Student: The target is a histidine phosphatase family protein from Campylobacterota, possibly a single domain of it. Its site spans helices and loops, with two tryptophans among charged side chains.

The target sequence: MRHAKSSWKDTSLSDLDRPLNGRGRRAAVAMAKRLRIAGYIPDLVIVSSALRTQQTAQALQKVYHGQLRLITEPILYEATPADYETVIRRVDEAVDHLMMIGHNPTMEWLASVLSGRDVTLPTAAYIRFKIANQWQHFSITPCVEMDYDFPKSR

The starting minibinder, 89 residues long: MEFKDLGLNPFSHLSIYLGHFLSEKYGDGSYEKFRKEMIRLYREGKFEEAKKYRDEYLERQVNKYISDLDDERKEKLLEEMYKFAEKID

Folding the sequences together gives this model.
């Protein structure tokens, strides 16, 4: 999942500390509701250290009534797809449903490789894949795209 | 003055947004080629090559459009880049 729309109003903030804007907060809640209605319950959510990704994860947590296991992974803030592969390979094999909340362009590049198509990933968009292998054997190669949605899809 | 002196990390998503912005502003078509090549290299498992190609692309865009500007023009261009980033981030 890519973080929701952030604010650029306070130019004194570092990029790491830029929060969601009002539209972004509403979109994060709306997309979390769509995921929950679709029956997706992540066993683990790995989130970048940026405030906008943390606030996106908090919107999910609110919709899921505090039931989500959230882990902050600072590597995701400026990750390459290779860094995503490394993080995913360390996931406990007991996890069935993994969610990652990060940034473009890397999330969009990763999604494009995994889906085998040119994916556009707007803010608060998610794309879900079925991984055939154990987490430790995860590689950035085409896999089955299960669904894809974003705030303005409707 | 380099964009890193304005708080930009050359390996950050903001630096890549800069490369995208410069390509759009000057109409050189380079970002679309860069994006396709990055996806190809990642698909082939060539992660170190992709990192090197990314850094070289960003350096070329900075050298071509920014390095010879005075500080006032660099600041104005950076302001335009942040407005562009606001549309896509």
């Amino acid at each position: 999942m890519r973080h929701a729309k952030s604010s650029w109003k306070d130019t004194s903030l570092s990029d790491l500390d830029r929060p969601l804007n009002g539209r972004g907060r509403r979109a994060a809640v709306a997309m979390a509701k769509r995921l929950r209605i679709a029956g997706y319950i992540p066993d683990l959510v790995i989130v970048s250290s940026a405030l906008r990704t943390q606030q996106t994860a908090q919107a999910l947590q609110k919709v899921y009534h505090g039931q989500l296991r959230l882990i902050t992974e600072p590597i995701l803030y400026e990750a390459t797809p290779a860094d995503y592969e490394t993080v995913i390979r360390r996931v406990d094999e007991a996890v069935d449903h993994l969610m990652m909340i990060g940034h473009n362009p890397t999330m969009e590049w990763l999604a494009s490789v995994l889906s085998g198509r040119d994916v556009t990933l707007p803010t608060a968009a998610y794309i879900r894949f079925k991984i055939a292998n154990q987490w430790q054997h995860f590689s950035i190669t085409p896999c089955v795209e299960m669904d894809y949605d974003f705030p303005k899809s409707r | 003055m380099e964009f890193k002196d304005l708080g930009l990390n050359p390996f950050s998503h903001l630096s890549i947004y800069l490369g995208h912005f410069l390509s759009e502003k000057y109409g050189d078509g380079s970002y679309e080629k860069f994006r396709k090549e990055m996806i190809r290299l990642y698909r082939e498992g060539k992660f170190e090559e992709a990192k090197k190609y990314r850094d070289e692309y960003l350096e070329r865009q900075v050298n071509k459009y920014i390095s010879d500007l005075d500080d006032e023009r660099k600041e104005k261009l950076l302001e335009e880049m942040y407005k562009f980033a606001e549309k896509i981030d």

How do they fit together?

Tutor: All complexes here are computed models, and all binding outcomes are predictions rather than measurements. The binder's helix 3 surrounds target Trp109 with Phe34, Met38, Ile39 and Tyr42. Binder His13 hydrogen-bonds to target Asp15 and Arg52, helix 5 rests against target Trp8, and the terminal Asp89 pairs with target Arg2.

Student: With that binder as the parent sequence, does Y31F+M38K reduce affinity?

Tutor: Yes, predicted affinity falls sharply. In helix 3, Tyr31 only grazes target Pro105, while Met38 lies against target Trp109. The mutant has no reliable placement, so its contacts are unknown. Putting a charge in a hydrophobic cluster is a plausible cause, though neither mutation is tested alone.

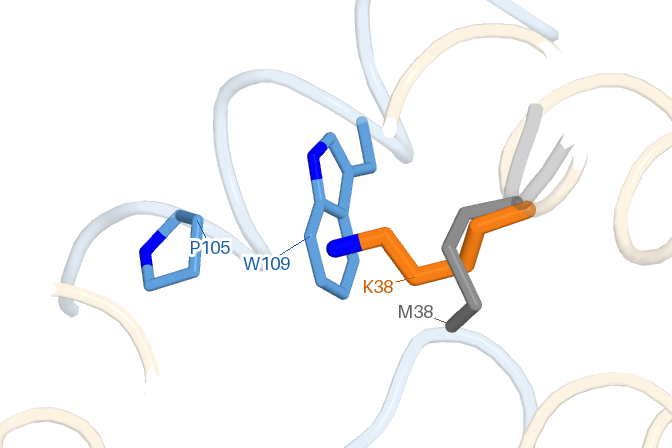
M38K, overlaid on the parent's pose near target Pro105 and Trp109, with the old side chain gray, the new one orange and target residues blue. Only one of the repeated predictions is pictured each time, with dashes for its possible hydrogen bonds; some don't hold up in repeat predictions, and the text doesn't count them.

Student: Does Y31N+E86Q+D89E compromise binding relative to the parent sequence?

Tutor: No, predicted binding roughly matches, and the parent stays. Binder Asn31 makes no lasting contact, and Gln86 keeps the glutamate's contacts with target Lys5 and Trp8. The longer Glu89 trades a salt bridge to target Arg2 for one to Arg18 and hydrogen-bonds to Ser6 and Trp8. Binder His13 loses its hydrogen bonds, perhaps offsetting those gains.

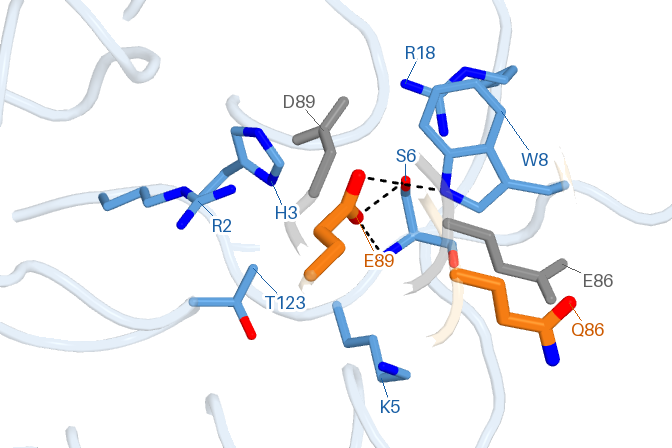
D89E and E86Q near target Arg2, Lys5, Ser6, Trp8 and Arg18.

Student: Is F11Y+R35E+I88M likely to hurt the interaction?

Tutor: No, the predicted interaction stays about the same, so the parent is kept. Arg35 in helix 3 forms salt bridges with target Glu108 and Asp118. Glu35 instead faces Glu108's like charge, but leans on and hydrogen-bonds to target Trp109, which may compensate. Binder residue 11 still just brushes target Glu78, and Met88's backbone bonds to target Arg2.

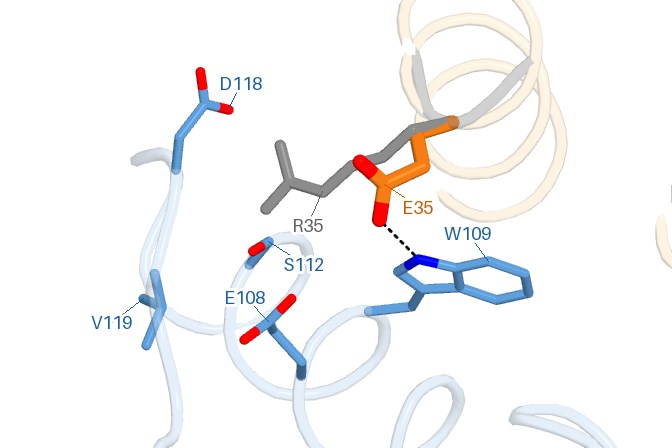
R35E near target Glu108, Trp109 and Asp118.

Student: What does I16F+F34K+I88V do to affinity?

Tutor: It lowers predicted affinity. In the parent, Ile16 meets target Pro105, Phe34 meets target Trp109, and Ile88 hardly reaches target Arg2. The mutant cannot be positioned with confidence. Crowding at the proline or a charge beside the tryptophan could each be responsible.

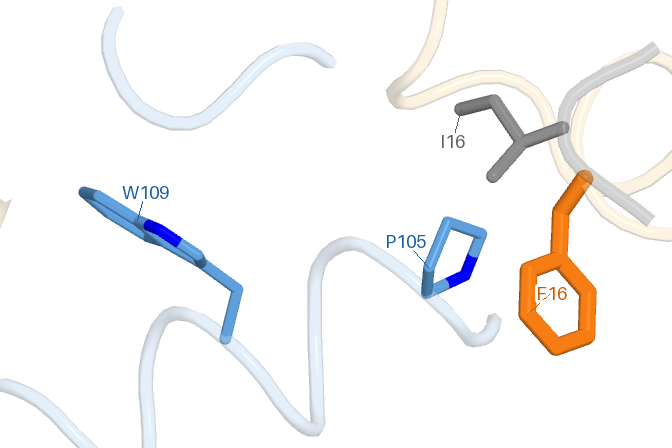
I16F near target Pro105 and Trp109.

Student: What is the effect of I16V+Y42M+R43V on binding?

Tutor: Negative, as predicted. The smaller side chains keep their partners: Val16 touches target Pro105, Met42 target Pro81 and Trp109, and Val43 target Val113. However, binder Phe34 leaves Trp109 and binder Phe47 leaves target Ala82. New packing by binder Phe11 apparently does not make up for that.

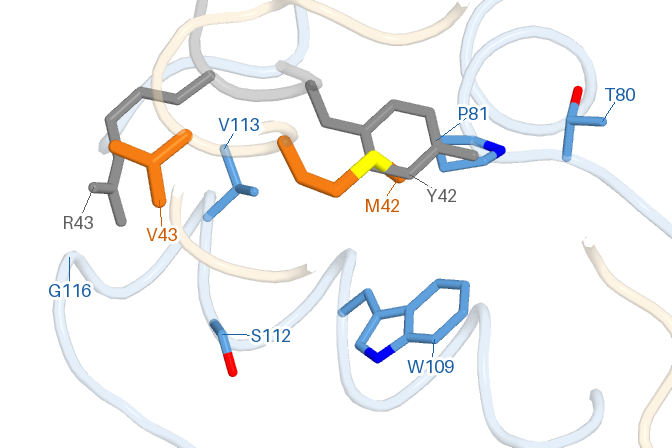
Y42M and R43V near target Pro81, Trp109 and Val113.

Student: Does F11L+R43D+F47N reduce affinity?

Tutor: Yes, computed affinity drops. Phe47 in helix 4 covers target Ala82, Glu85 and Ile140, whereas the small, polar Asn47 reaches Thr80 and Ala82. Binder Asp43 gives up target Val113 for a hydrogen bond to Trp109, and binder Leu11 stays peripheral. Lost nonpolar packing may be the cost, along with the broken salt bridge from binder Arg35 to target Glu108.

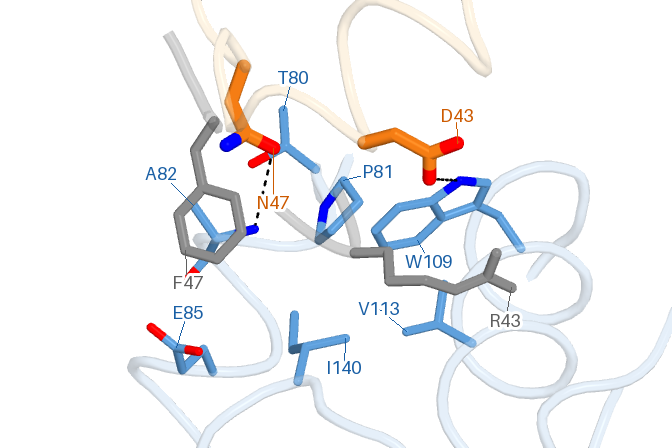
F47N and R43D near target Thr80, Ala82, Trp109, Val113 and Ile140.

Student: Does N9S+R43M compromise binding relative to the parent sequence?

Tutor: No, it is a large predicted improvement, and this mutant becomes the parent sequence. Met43 in helix 3 keeps the contact with target Val113 and adds Gly116, a patch that may suit it better than charged arginine. In a binder loop, Ser9 drops the asparagine's hydrogen bond to target Glu78. Binder His13 also shifts, bonding to the backbone of target Tyr77 instead of Asp15 and Arg52. Neither mutation can be credited alone.

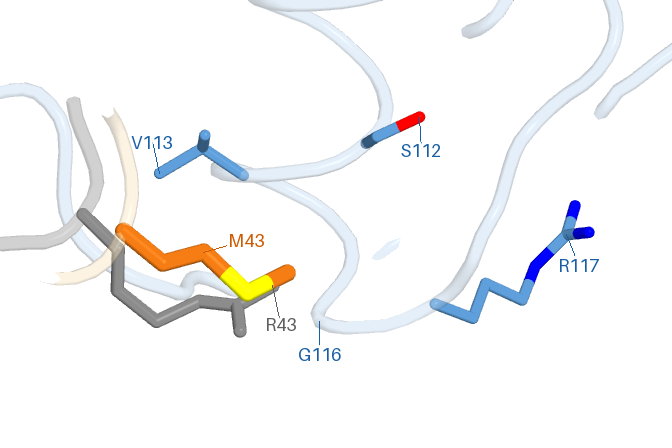
R43M near target Ser112, Val113 and Gly116.

Student: Is E32K+F47Y likely to hurt the interaction?

Tutor: Yes, it is expected to hurt badly. Binder Lys32 removes a like-charge encounter with target Asp118 but finds no stable partner. Binder Tyr47 keeps target Ala82 and loses Ile140. Relieving repulsion should ordinarily help, and these contacts hardly explain so large a loss.

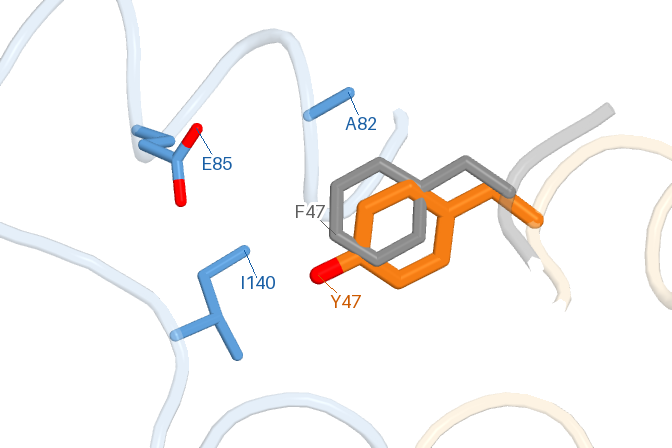
F47Y near target Ala82, Glu85 and Ile140.

Student: What does Y17D+R35Q do to affinity?

Tutor: It lowers modelled affinity greatly. Tyr17 in helix 2 rests on target Trp8, while Asp17 holds no contact. Binder Gln35 exchanges the salt bridges to target Glu108 and Asp118 for packing and a hydrogen bond at Trp109. The mutant carrying Glu35 tolerates a similar exchange, so losing the ring at 17 is the likelier cause.

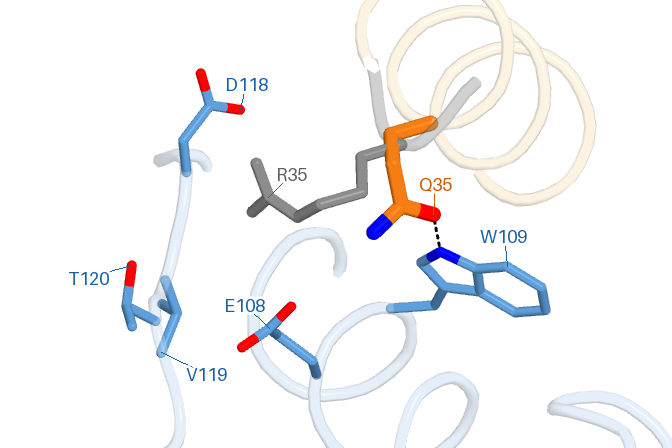
R35Q near target Glu108, Trp109 and Asp118.

Student: How does R35H+M43A+E86G affect binding?

Tutor: Positively, by prediction, and this becomes the parent sequence. Binder His35 gives up the salt bridges, but lies against target Glu108 and Trp109 and hydrogen-bonds to Trp109 and Asp118. Its polar ring seems suited to that aromatic and acidic corner. Binder Ala43 keeps only target Val113, and Gly86 loses target Trp8 while retaining its backbone bond to Lys5. Binder His13 regains its bonds to target Asp15 and Arg52. The gain belongs to the combination.

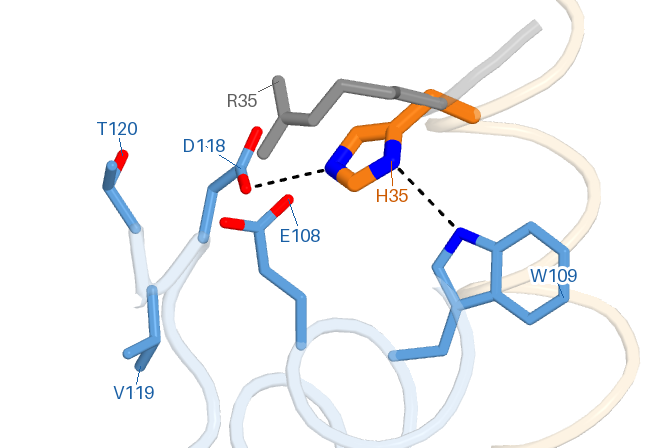
R35H near target Glu108, Trp109 and Asp118.

Student: Does H35R+F47Y+R73E reduce affinity?

Tutor: No, predicted affinity is about level, and the parent stays. Binder Arg35 recovers its salt bridges, and Glu73 in helix 5, like the arginine before it, has no steady partner. Binder Tyr47 keeps target Ala82, Glu85 and Ile140 and adds a hydrogen bond to Glu85. So histidine does not appear essential at 35, and tyrosine can fit at 47 in this setting.

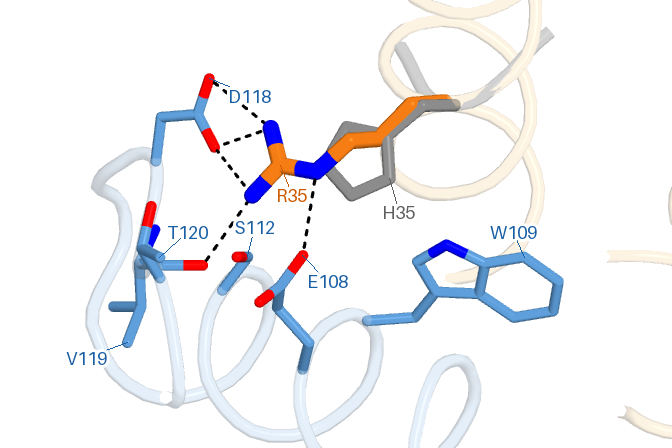
H35R near target Glu108, Trp109, Asp118 and Val119.

Student: Does Y17V+F34Y+M38F compromise binding relative to the parent sequence?

Tutor: Yes, predicted binding suffers severely. In the parent, Tyr17 hydrogen-bonds to target Arg2, while Phe34 and Met38 sit against target Trp109. No dependable arrangement emerges for the mutant. Valine's side chain cannot make that bond, and bulkier residues may crowd the tryptophan, but both explanations are inferences.

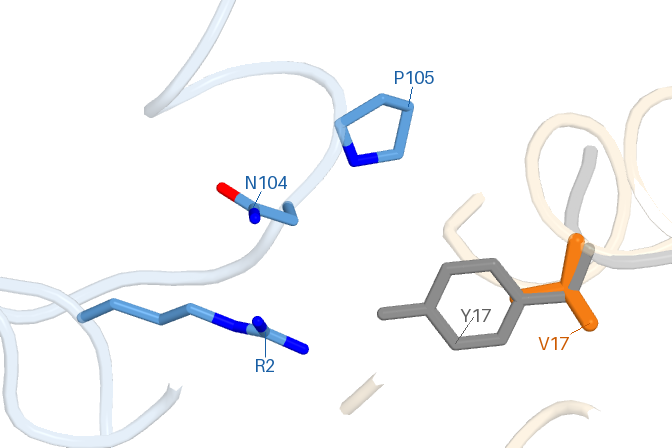
Y17V, overlaid on the parent's pose near target Arg2, Asn104 and Pro105.

Student: Is I39Y+K87Y likely to hurt the interaction?

Tutor: Yes, the predicted damage is large. Binder Ile39 fits against target Trp109 and Ser112, whereas Lys87 in helix 5 only skims target Lys5. The mutant's binding mode is uncertain. Tyrosine may be too big for the isoleucine's space, though K87Y could also contribute.

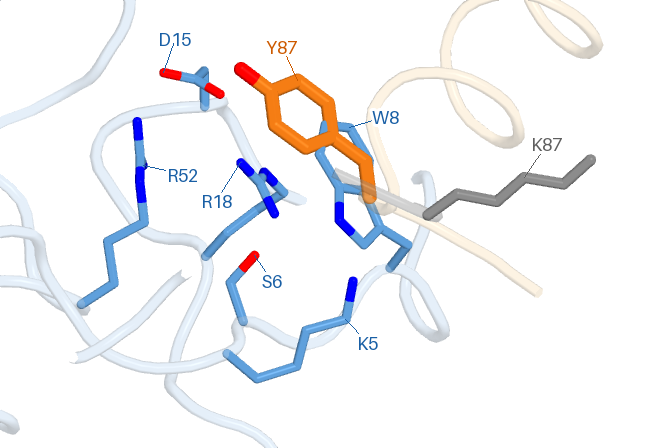
K87Y, overlaid on the parent's pose near target Lys5, Ser6 and Trp8.

Student: What does L14N+Y42L+Y82V do to affinity?

Tutor: It lowers computed affinity steeply. Leu14 in helix 2 presses against target Asp15, which Asn14 scarcely reaches. Binder Leu42 still meets target Pro81 and Trp109, and Val82 still meets target Trp8, but both offer less surface than tyrosine. Binder Ile39 also loses Trp109 as binder Arg54 moves onto it. Thinner packing overall is a reasonable reading.

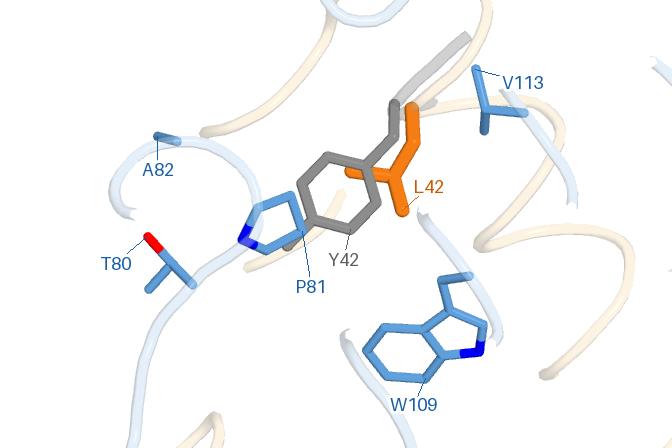
Y42L near target Pro81, Trp109 and Val113.

Student: What is the effect of H13S+I88V+D89S on binding?

Tutor: Negative, and strongly so in the prediction. Binder His13 bonds to target Asp15 and Arg52 and leans on Tyr77, and the short Ser13 loses all of that. Binder Asp89 forms salt bridges with target Arg2, Arg18 and Arg52, which neutral Ser89 cannot, although it still bonds to target Ser6 and Trp8. Binder Val88 preserves the backbone bond to Arg2, so the other two mutations look more responsible.

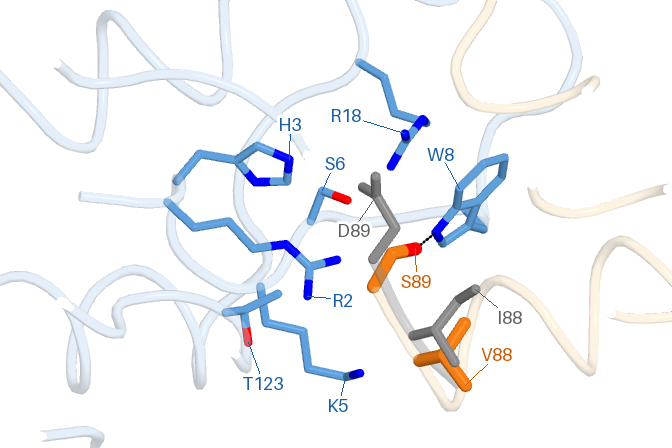
D89S and I88V near target Arg2, Ser6, Trp8 and Arg18.

Student: Does A43L+K87E reduce affinity?

Tutor: Yes, predicted affinity is far lower. Binder Leu43 keeps target Val113 and adds Pro142, while Glu87 loses a marginal contact with target Lys5. Elsewhere, binder Ile39, Phe47 and Ile88 lose contacts with target Trp109, Glu85 and Arg2, respectively. That suggests a shifted fit. Size at 43 alone cannot explain it, since methionine is accommodated in an earlier parent.

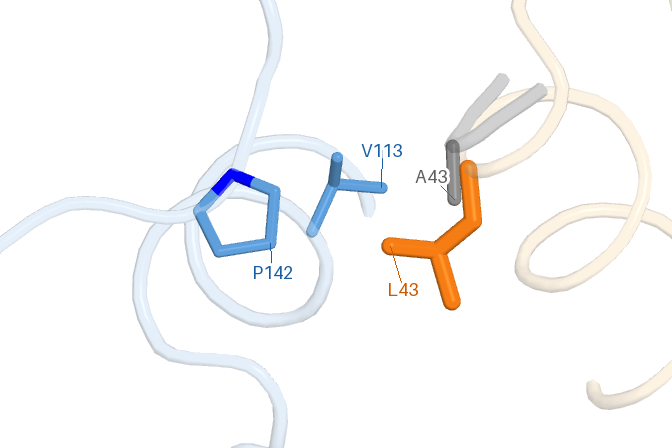
A43L near target Val113 and Pro142.

Student: Which design is best overall?

Tutor: The one carrying N9S+R35H+R43A+E86G relative to the start. Its modelled interface is confident, and it is predicted to bind far better than the starting design.

Its sequence: MEFKDLGLSPFSHLSIYLGHFLSEKYGDGSYEKFHKEMIRLYAEGKFEEAKKYRDEYLERQVNKYISDLDDERKEKLLEEMYKFAGKID

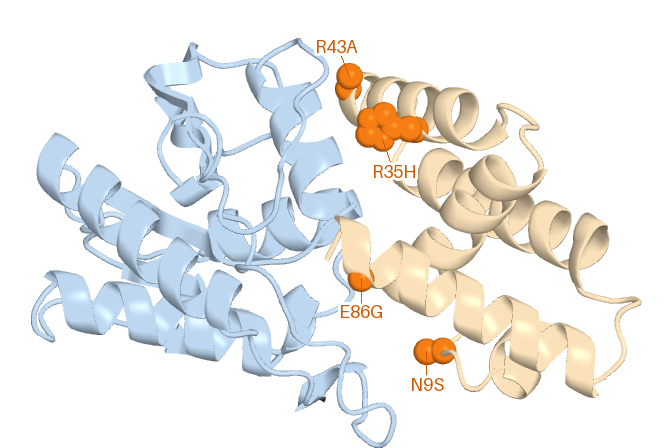
The whole final complex, with the target pale blue, the binder pale orange and side chains that differ from the start as orange spheres.

Student: What does this target want from a binder?

Tutor: The mutations come in groups, so individual preferences are inferred. The predictions favor a close hydrophobic fit around target Trp109, made by binder Phe34, Met38, Ile39 and Tyr42. They also favor Ile16 against target Pro105 and an aromatic ring at binder position 47 over target Ala82 and Ile140.

At binder position 35, histidine or arginine can engage target Glu108 and Asp118. At 43, methionine and alanine appear in the improved designs, but mutants with valine, leucine or aspartate fare worse, so hydrophobicity alone is no guide.

Across the rest of the site, the predictions favor binder His13 bonding to target Asp15 and Arg52, with binder Leu14 and Tyr17 alongside. They also favor Tyr82 against target Trp8 and an acidic residue at binder position 89 facing the target's arginines. They argue against adding charge or bulk at 34, 38 and 39, shrinking the interface's aromatic side chains, and giving up His13 and the terminal acidic side chain together.